Researcher: The target is a NadR/Ttd14 AAA domain-containing protein from Alphaproteobacteria, possibly a single domain: MARLPGRKFFHFDEKDFDRPGMGRGGRCNGVDMSEKFVVISGCSGGGKSTLLAGLAARGFATVEEPGRRIVAQELAGEGRALPWVDMAAFARRAMAVALEDRARAENYEGRVFFDRGLIDAAIALEAAGGGELDRSLLAAHRYHRTVFLTPPWPEIYVTDPERQHGFEEAVAEYERLERAYPALGYEVVVLPKIGVSERVDFVRERLGIASNV

The starting design is a 63-residue minibinder: MSEELEALIEEYERLRRKYIGLVDQAIDHPSPKAAAEIEAVIEELREVRREMRKAIRELEAAQ

Predicted starting complex, target first:
């Protein structure tokens, strides 16, 4: 049997396993920017928007969730990626927007609080039948190790006249998040059912942020 | 500004807030019912806007 010419090695088969972006994070500048990106997620109707507004009022940078932006864009166009038309398409758009938002937030000073993020969108995509979680993508675009979840909060959910439906679905969403975040290596901290000022203080304390804002 | 136009502006703002709430809910819990509610409020917003334009034209014509 004749030997093949040359000892060419293939460097091609490792590109999907070996993340080039991770290799770029050289030891000389080994600052991990992910610790500045804090996700606030959880149950719909659990006070998340109010908490994000409270953080913003105290001078912290916040990033709005992708969903309203996508809905507005789709209503102005063909509407193919509206969540009630094609939830998987909506979730793919939400992942793209979340990646852009995270990349933009690299330029912000200090901690940045995200109203949901890439992981929330990826979980929504999986739940919509869009295949398994893209763990390589999620590992390449981490957030702070601690994620804060608003729990199901019936007392404020049922008194909102605009939110009289879907509490069971909100609980199911929350339960998916509560399982998925730890499975991806995050520590879930469930927010207490207290006022917004106290919730802000709770978040700051858990992150070790001084209260002099 | 006429009292009629003021009332229309207030109704427009009310419907805008309703629209935002329905969108937020539909993102979390999409359904044909949620879509129908959003479509209905969009039609209400269009109608109020038409009435606002009519009221403005009537004010200008009375000058």
């Amino acid at each position: 049997m004749a030997r093949l010419p040359g000892r060419k090695f293939f460097h091609f088969d490792e590109k999907d396993f070996d993340r080039p972006g991770m290799g770029r994070g050289g030891r000389c500048n080994g600052v991990d920017m992910s610790e500045k990106f804090v996700v606030i997620s959880g149950c719909s109707g659990g006070g998340k928007s109010t908490l994000l507004a409270g953080l913003a009022a105290r001078g912290f940078a916040t990033v709005e969730e992708p969903g309203r932006r996508i809905v507005a864009q789709e209503l102005a166009g063909e509407g193919r990626a509206l969540p009630w038309v094609d939830m998987a398409a909506f979730a793919r758009r939400a992942m793209a927007v979340a990646l852009e938002d995270r990349a933009r937030a690299e330029n912000y000073e200090g901690r940045v609080f995200f109203d949901r993020g890439l992981i929330d969108a990826a979980i929504a995509l999986e739940a919509a039948g869009g295949g398994e979680l893209d763990r390589s993508l999620l590992a390449a675009h981490r957030y702070h190790r601690t994620v804060f979840l608003t729990p199901p909060w019936p007392e404020i959910y049922v008194t909102d006249p605009e939110r009289q439906h879907g509490f069971e679905e909100a609980v199911a969403e929350y339960e998916r998040l509560e399982r998925a975040y730890p499975a991806l290596g995050y520590e879930v901290v469930v927010l207490p059912k207290i006022g917004v000022s106290e919730r802000v203080d709770f978040v700051r304390e858990r992150l070790g942020i001084a209260s002099n804002v | 500004m006429s009292e009629e136009l003021e009332a229309l502006i207030e109704e427009y703002e009310r419907l805008r807030r309703k629209y935002i709430g329905l969108v937020d809910q539909a993102i979390d819990h999409p359904s044909p019912k949620a879509a129908a509610e959003i479509e209905a409020v969009i039609e209400e917003l269009r109608e109020v806007r038409r009435e606002m334009r009519k009221a403005i034209r009537e004010l200008e014509a009375a000058q």

What does the site look like?

Modeller: The binder meets it with two helices and their connecting loop. Binder Ala26, Pro30, Ala35 and Ile38 gather around target Trp84, while Val23 and Ile27 cover a hydrophobic patch around target Val71. Binder Asp24 and Asp28 supply polar contacts. All structures and outcomes here, whether gains, losses or ties, are computational estimates, not measurements.

Researcher: The first round combines K18L, A26E and S31T. Lys18 has no steady contact, Ala26 rests against target Trp84, and Ser31 grazes it. What is the expected outcome?

Modeller: Likely much impaired relative to the start, with no reliable pose. A charged glutamate may suit the indole ring poorly, though the changes cannot be separated.

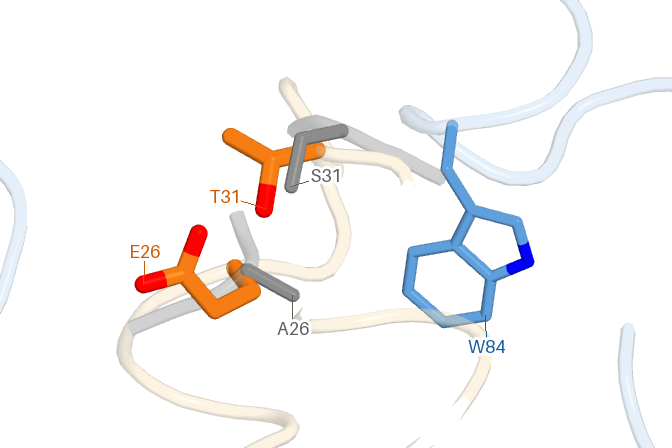
A26E and S31T near target Trp84, with old side chains gray, new ones orange and target residues blue. In every panel, a dashed line is a polar contact in that particular model; a bond that most other predictions lack is treated as absent in the text.

Researcher: What would you expect from A26P alone, replacing that alanine against target Trp84?

Modeller: Expect far weaker binding, with no dependable placement. Proline lacks a backbone amide hydrogen and probably distorts the end of the first helix.

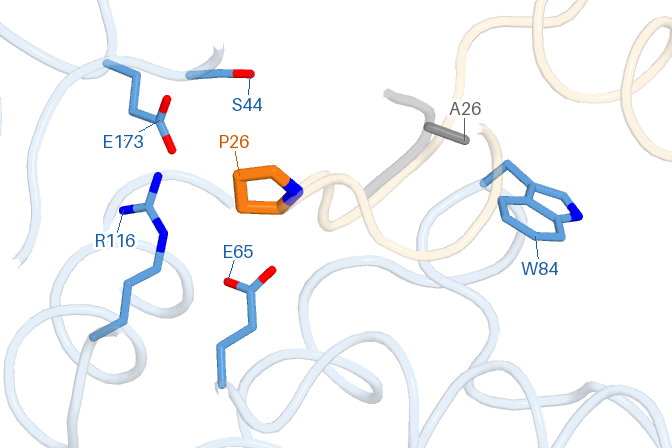
A26P with target Ser44, Glu65, Trp84, Arg116 and Glu173.

Researcher: Would D24G, I27Y and K33R make it worse or better? Asp24 forms a salt bridge with target Arg68, near the like-charged Glu65. Ile27 contacts target Gly67, Val71 and Phe90, and Lys33 has no stable partner.

Modeller: Worse, by prediction, and the pose is uncertain. Glycine cannot form the salt bridge, and tyrosine may crowd the hydrophobic patch. Either could contribute.

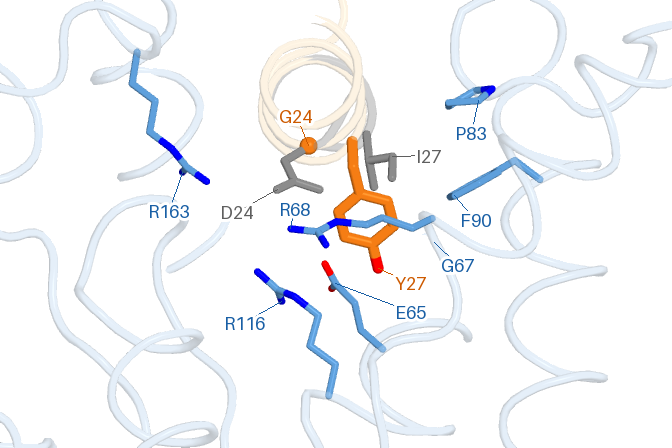
I27Y and D24G with target Gly67, Arg68 and Phe90.

Researcher: Give me the outlook for V23E, Q25R and A26G. Val23 lies against target Val71, Gln25 brushes target Glu162 and Arg163, and Ala26 meets target Trp84.

Modeller: Likely impaired relative to the parent sequence, our best design so far. No clear pose emerges. Burying a carboxylate or losing alanine's methyl group could each be costly.

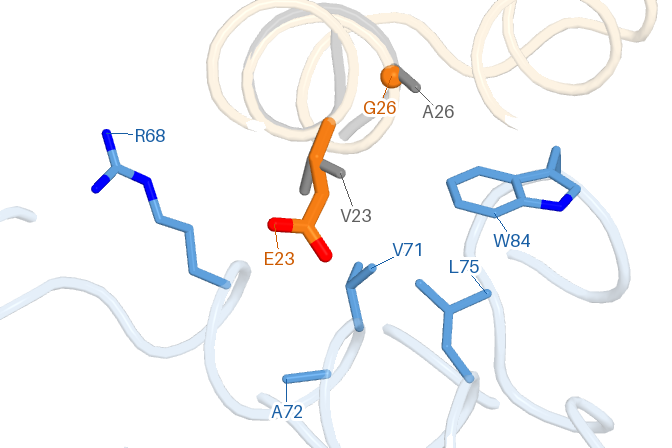
V23E and A26G with target Val71 and Trp84.

Researcher: What about D24N, D28L and P30Y? Asp24 pairs with target Arg68. Asp28 hydrogen-bonds to target Ser44, near the like-charged Glu173, and Pro30 sits on target Pro83 and Trp84.

Modeller: Expect weaker binding, with no trustworthy pose. Removing the acids should ease repulsion, but it sacrifices the salt bridge and a hydrogen-bonding group. Replacing proline may also loosen the loop.

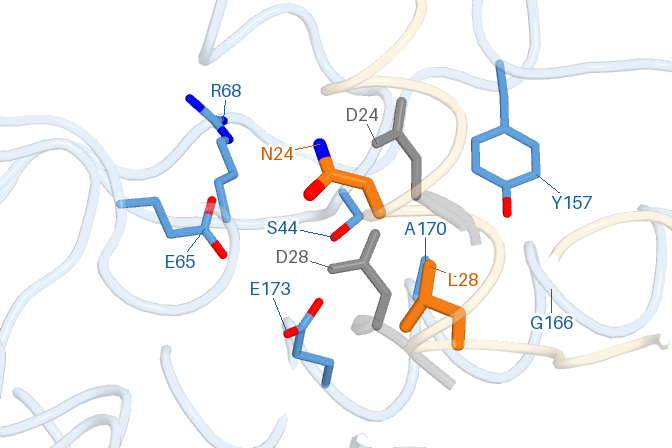
D28L and D24N with target Ser44, Glu65, Arg68 and Glu173.

Researcher: Would H29G, A35G and R46M hurt or help? His29 hydrogen-bonds to the backbone of target Gly166 and leans on Glu169. Ala35 touches target Trp84, and Arg46 has no regular contact.

Modeller: Neither, in the prediction. The glycines only skim target Glu169 and Trp84, but the pose shifts. Binder Met46 reaches target Phe9, binder Ala34 meets Trp84, and binder Asp28 gains a salt bridge with target Arg116. These gains may offset the losses.

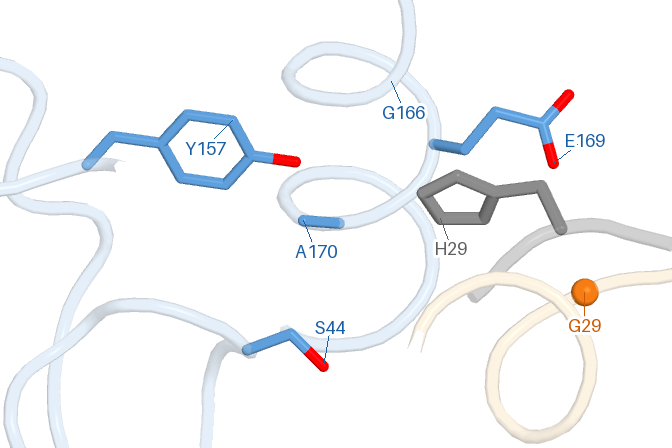
H29G with target Gly166 and Glu169.

Researcher: How do D28N, S31G and E37R compare with the parent sequence? Asp28 bonds to target Ser44, Ser31 just reaches target Trp84, and Glu37 lacks a steady partner.

Modeller: Likely much impaired, without a settled pose. Both rounds that neutralize Asp28 lose ground, hinting that its charge matters, but each includes other changes.

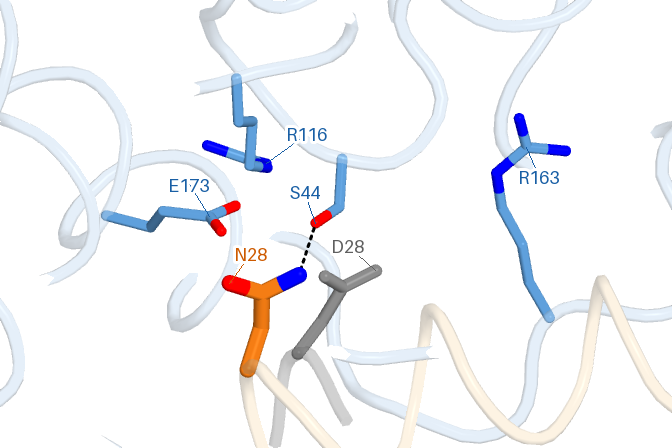
D28N with target Ser44, Arg116, Arg163 and Glu173.

Researcher: What would you expect from A26M, at the alanine facing target Trp84?

Modeller: Expect much weaker binding and no reliable pose. Methionine is hydrophobic and comfortable in helices, so size is the likely problem. The gap seems to fit a methyl group and little more.

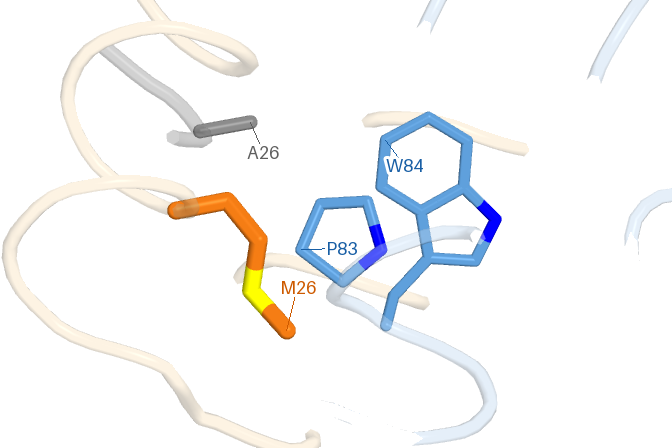
A26M beside target Pro83 and Trp84.

Researcher: Is V23W worse or better? The valine contacts target Val71.

Modeller: Far worse, as modelled, with no convincing placement. The large indole probably holds the binder's helix away from a surface that valine fits closely.

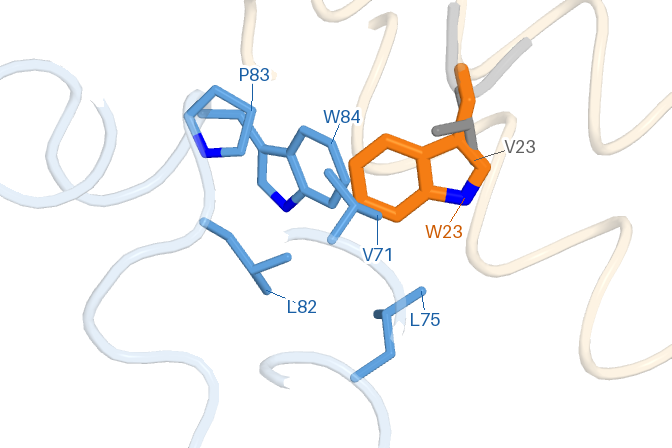
V23W with target Val71, Leu75 and Trp84.

Researcher: Give me the expected result of I38Q, where isoleucine nestles against target Trp84.

Modeller: Likely greatly impaired, and the pose is unresolved. A polar amide is probably a poor substitute for branched hydrocarbon against that ring.

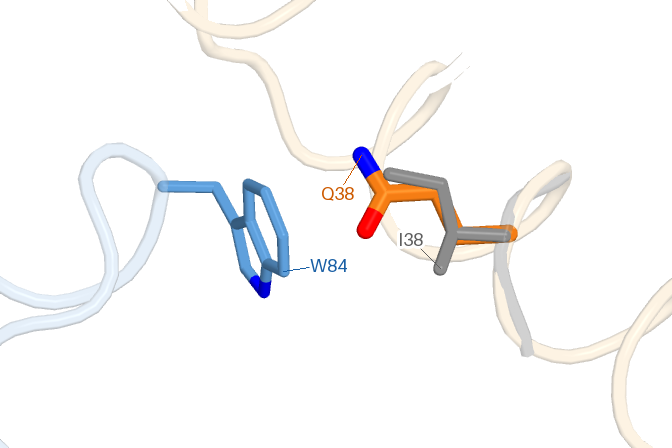
I38Q beside target Trp84.

Researcher: What do you expect from Y19F, Q25E and H29G? Tyr19 lightly touches target Val71 and Leu75, Gln25 grazes target Glu162 and Arg163, and His29 contacts target Gly166 and Glu169.

Modeller: Expect far weaker binding, with no dependable pose. H29G was tolerated earlier, possibly because its companions compensated. Losing the tyrosine hydroxyl or adding charge could also matter, so the cause stays open.

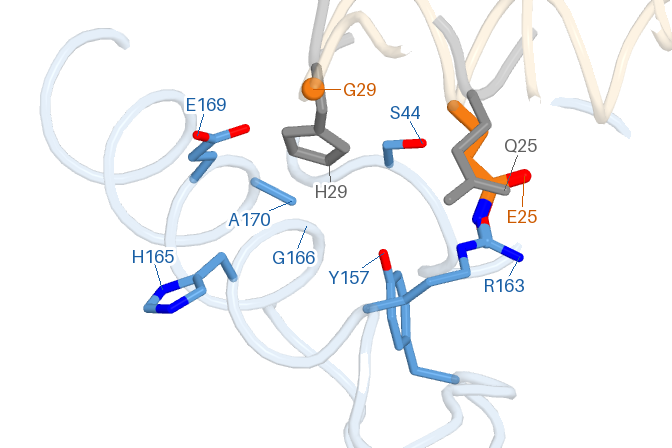
Q25E and H29G with target Arg163, Gly166 and Glu169.

Researcher: Would I9E with I38V be worse or better? Ile9 makes no lasting target contact, and Ile38 lies on target Trp84.

Modeller: Better, by prediction, so this becomes the parent sequence. Val38 keeps the Trp84 contact, and Glu9 stays off the interface. Valine preserves the branched, nonpolar character that glutamine lacked, but the contacts don't explain the gain or show which change provides it.

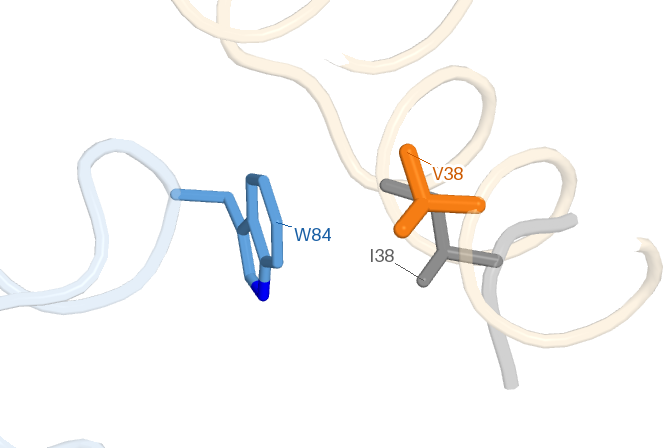
I38V beside target Trp84.

Researcher: What is the outlook for V23I, K33R and V38A? Val23 now touches target Arg68 and Val71, Lys33 brushes target Glu162, and Val38 meets target Trp84.

Modeller: Likely much impaired, with no clear pose. Alanine may leave a gap beside Trp84, and isoleucine may overfill position 23, though neither is examined alone.

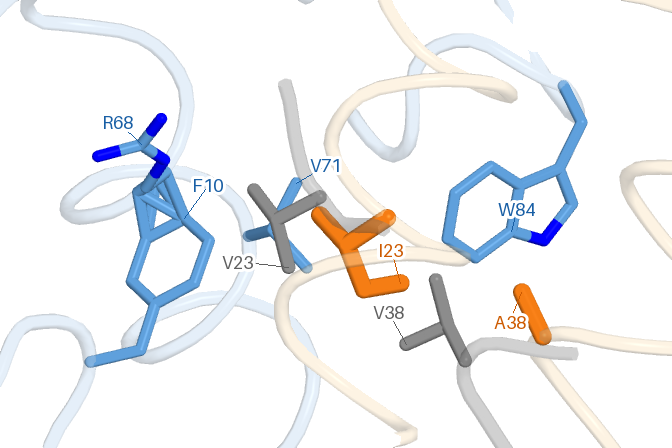
V23I and V38A with target Arg68, Val71 and Trp84.

Researcher: What would you expect from I42W? The isoleucine rests on target Leu75.

Modeller: Expect stronger binding, probably, and the change is carried forward. The pose shifts, and Trp42 spreads across target Ala72, Leu75 and Ala76. Those small alanines plausibly leave room for a broad ring to cover more nonpolar surface.

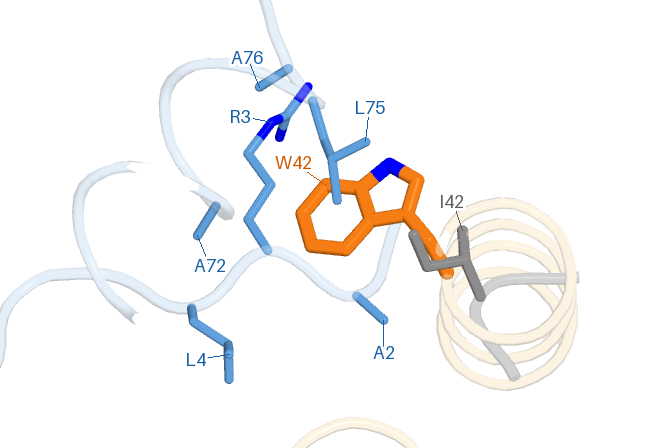
I42W with target Ala72, Leu75 and Ala76.

Researcher: Would E39S and R46W hurt or help? Glu39 skims target Leu75 and Trp84, while Arg46 has no consistent contact.

Modeller: The prediction is that they hurt. Ser39 loses touch with the target, and Trp46 lands on target Leu4 and Pro5 as the pose moves. That new contact may not repay the loss of glutamate or the repositioning.

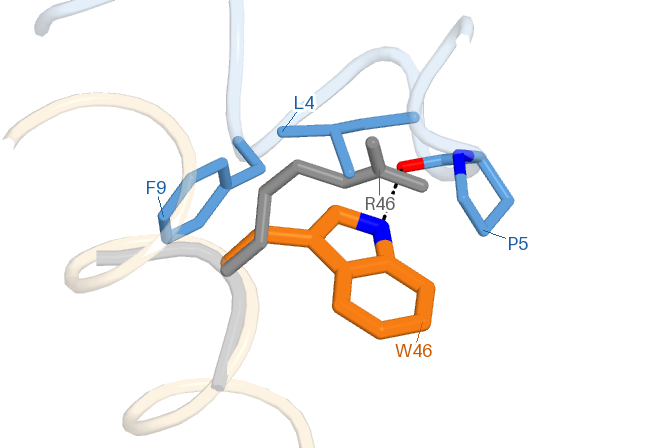
R46W with target Leu4, Pro5 and Phe9.

Researcher: How do E6D, Q25E and A35G compare with the parent sequence? Glu6 has no steady contact, Gln25 now lies against target Arg163, and Ala35 against target Trp84.

Modeller: Likely improved, and all three are kept. Asp6 remains off the interface, Glu25 grazes target His165, and Gly35 only brushes Trp84. Binder Trp42 also loses target Ala76. These lighter contacts don't account for the gain. Q25E appeared in an earlier losing round too, so its effect may depend on context.

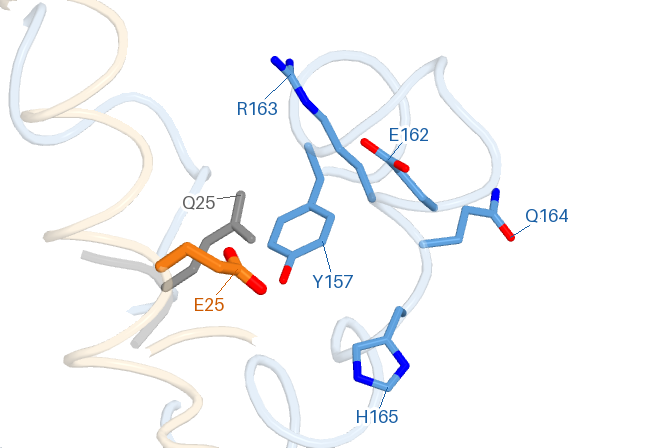
Q25E with target Glu162, Arg163 and His165.

Researcher: What would you expect from A26Y, G35Y and V38W? Ala26 and Val38 contact target Trp84, and Gly35 is at its edge.

Modeller: Expect far weaker binding, with no credible pose. Three large rings probably crowd the space Trp84 occupies, consistent with the result for methionine at position 26.

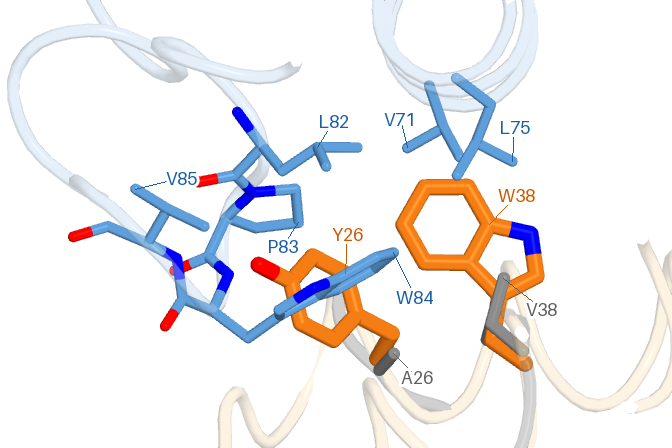
V38W and A26Y with target Leu75, Pro83 and Trp84.

Researcher: Which design comes out best overall?

Modeller: The one carrying E6D, I9E, Q25E, A35G, I38V and I42W. It has a confident modelled interface and is predicted to bind far better than the start: MSEELDALEEEYERLRRKYIGLVDEAIDHPSPKAGAEVEAVWEELREVRREMRKAIRELEAAQ

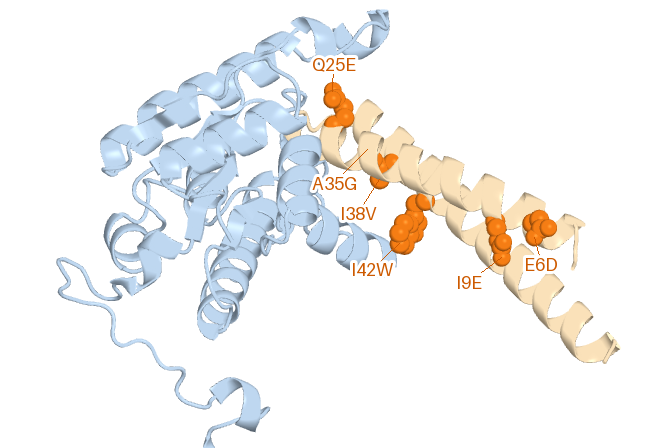
The whole final complex, with the target pale blue, the binder pale orange and side chains that differ from the start as orange spheres.

Researcher: What does this target want from a binder?

Modeller: The predictions favor a compact, mostly nonpolar cradle for target Trp84, built from binder Ala26, Pro30 and Val38, with Glu39 adding a hydrogen bond. Position 26 does best as alanine, and position 38 with a branched hydrophobic side chain.

They also favor aliphatic residues on the neighbouring patch: binder Val23 against target Arg68 and Val71, Ile20 against Arg68, and Ile27 against Gly67, Val71 and Phe90. Aromatics suit target Leu75, which binder Tyr19 and Trp42 both contact.

The best design retains binder Asp24 for its salt bridge to target Arg68, and Asp28 and His29 for hydrogen bonds to target Ser44 and Glu169, although these are only ever changed in combinations. The predictions argue most clearly against bulk at binder positions 23 and 26, proline at 26, and a polar side chain at 38.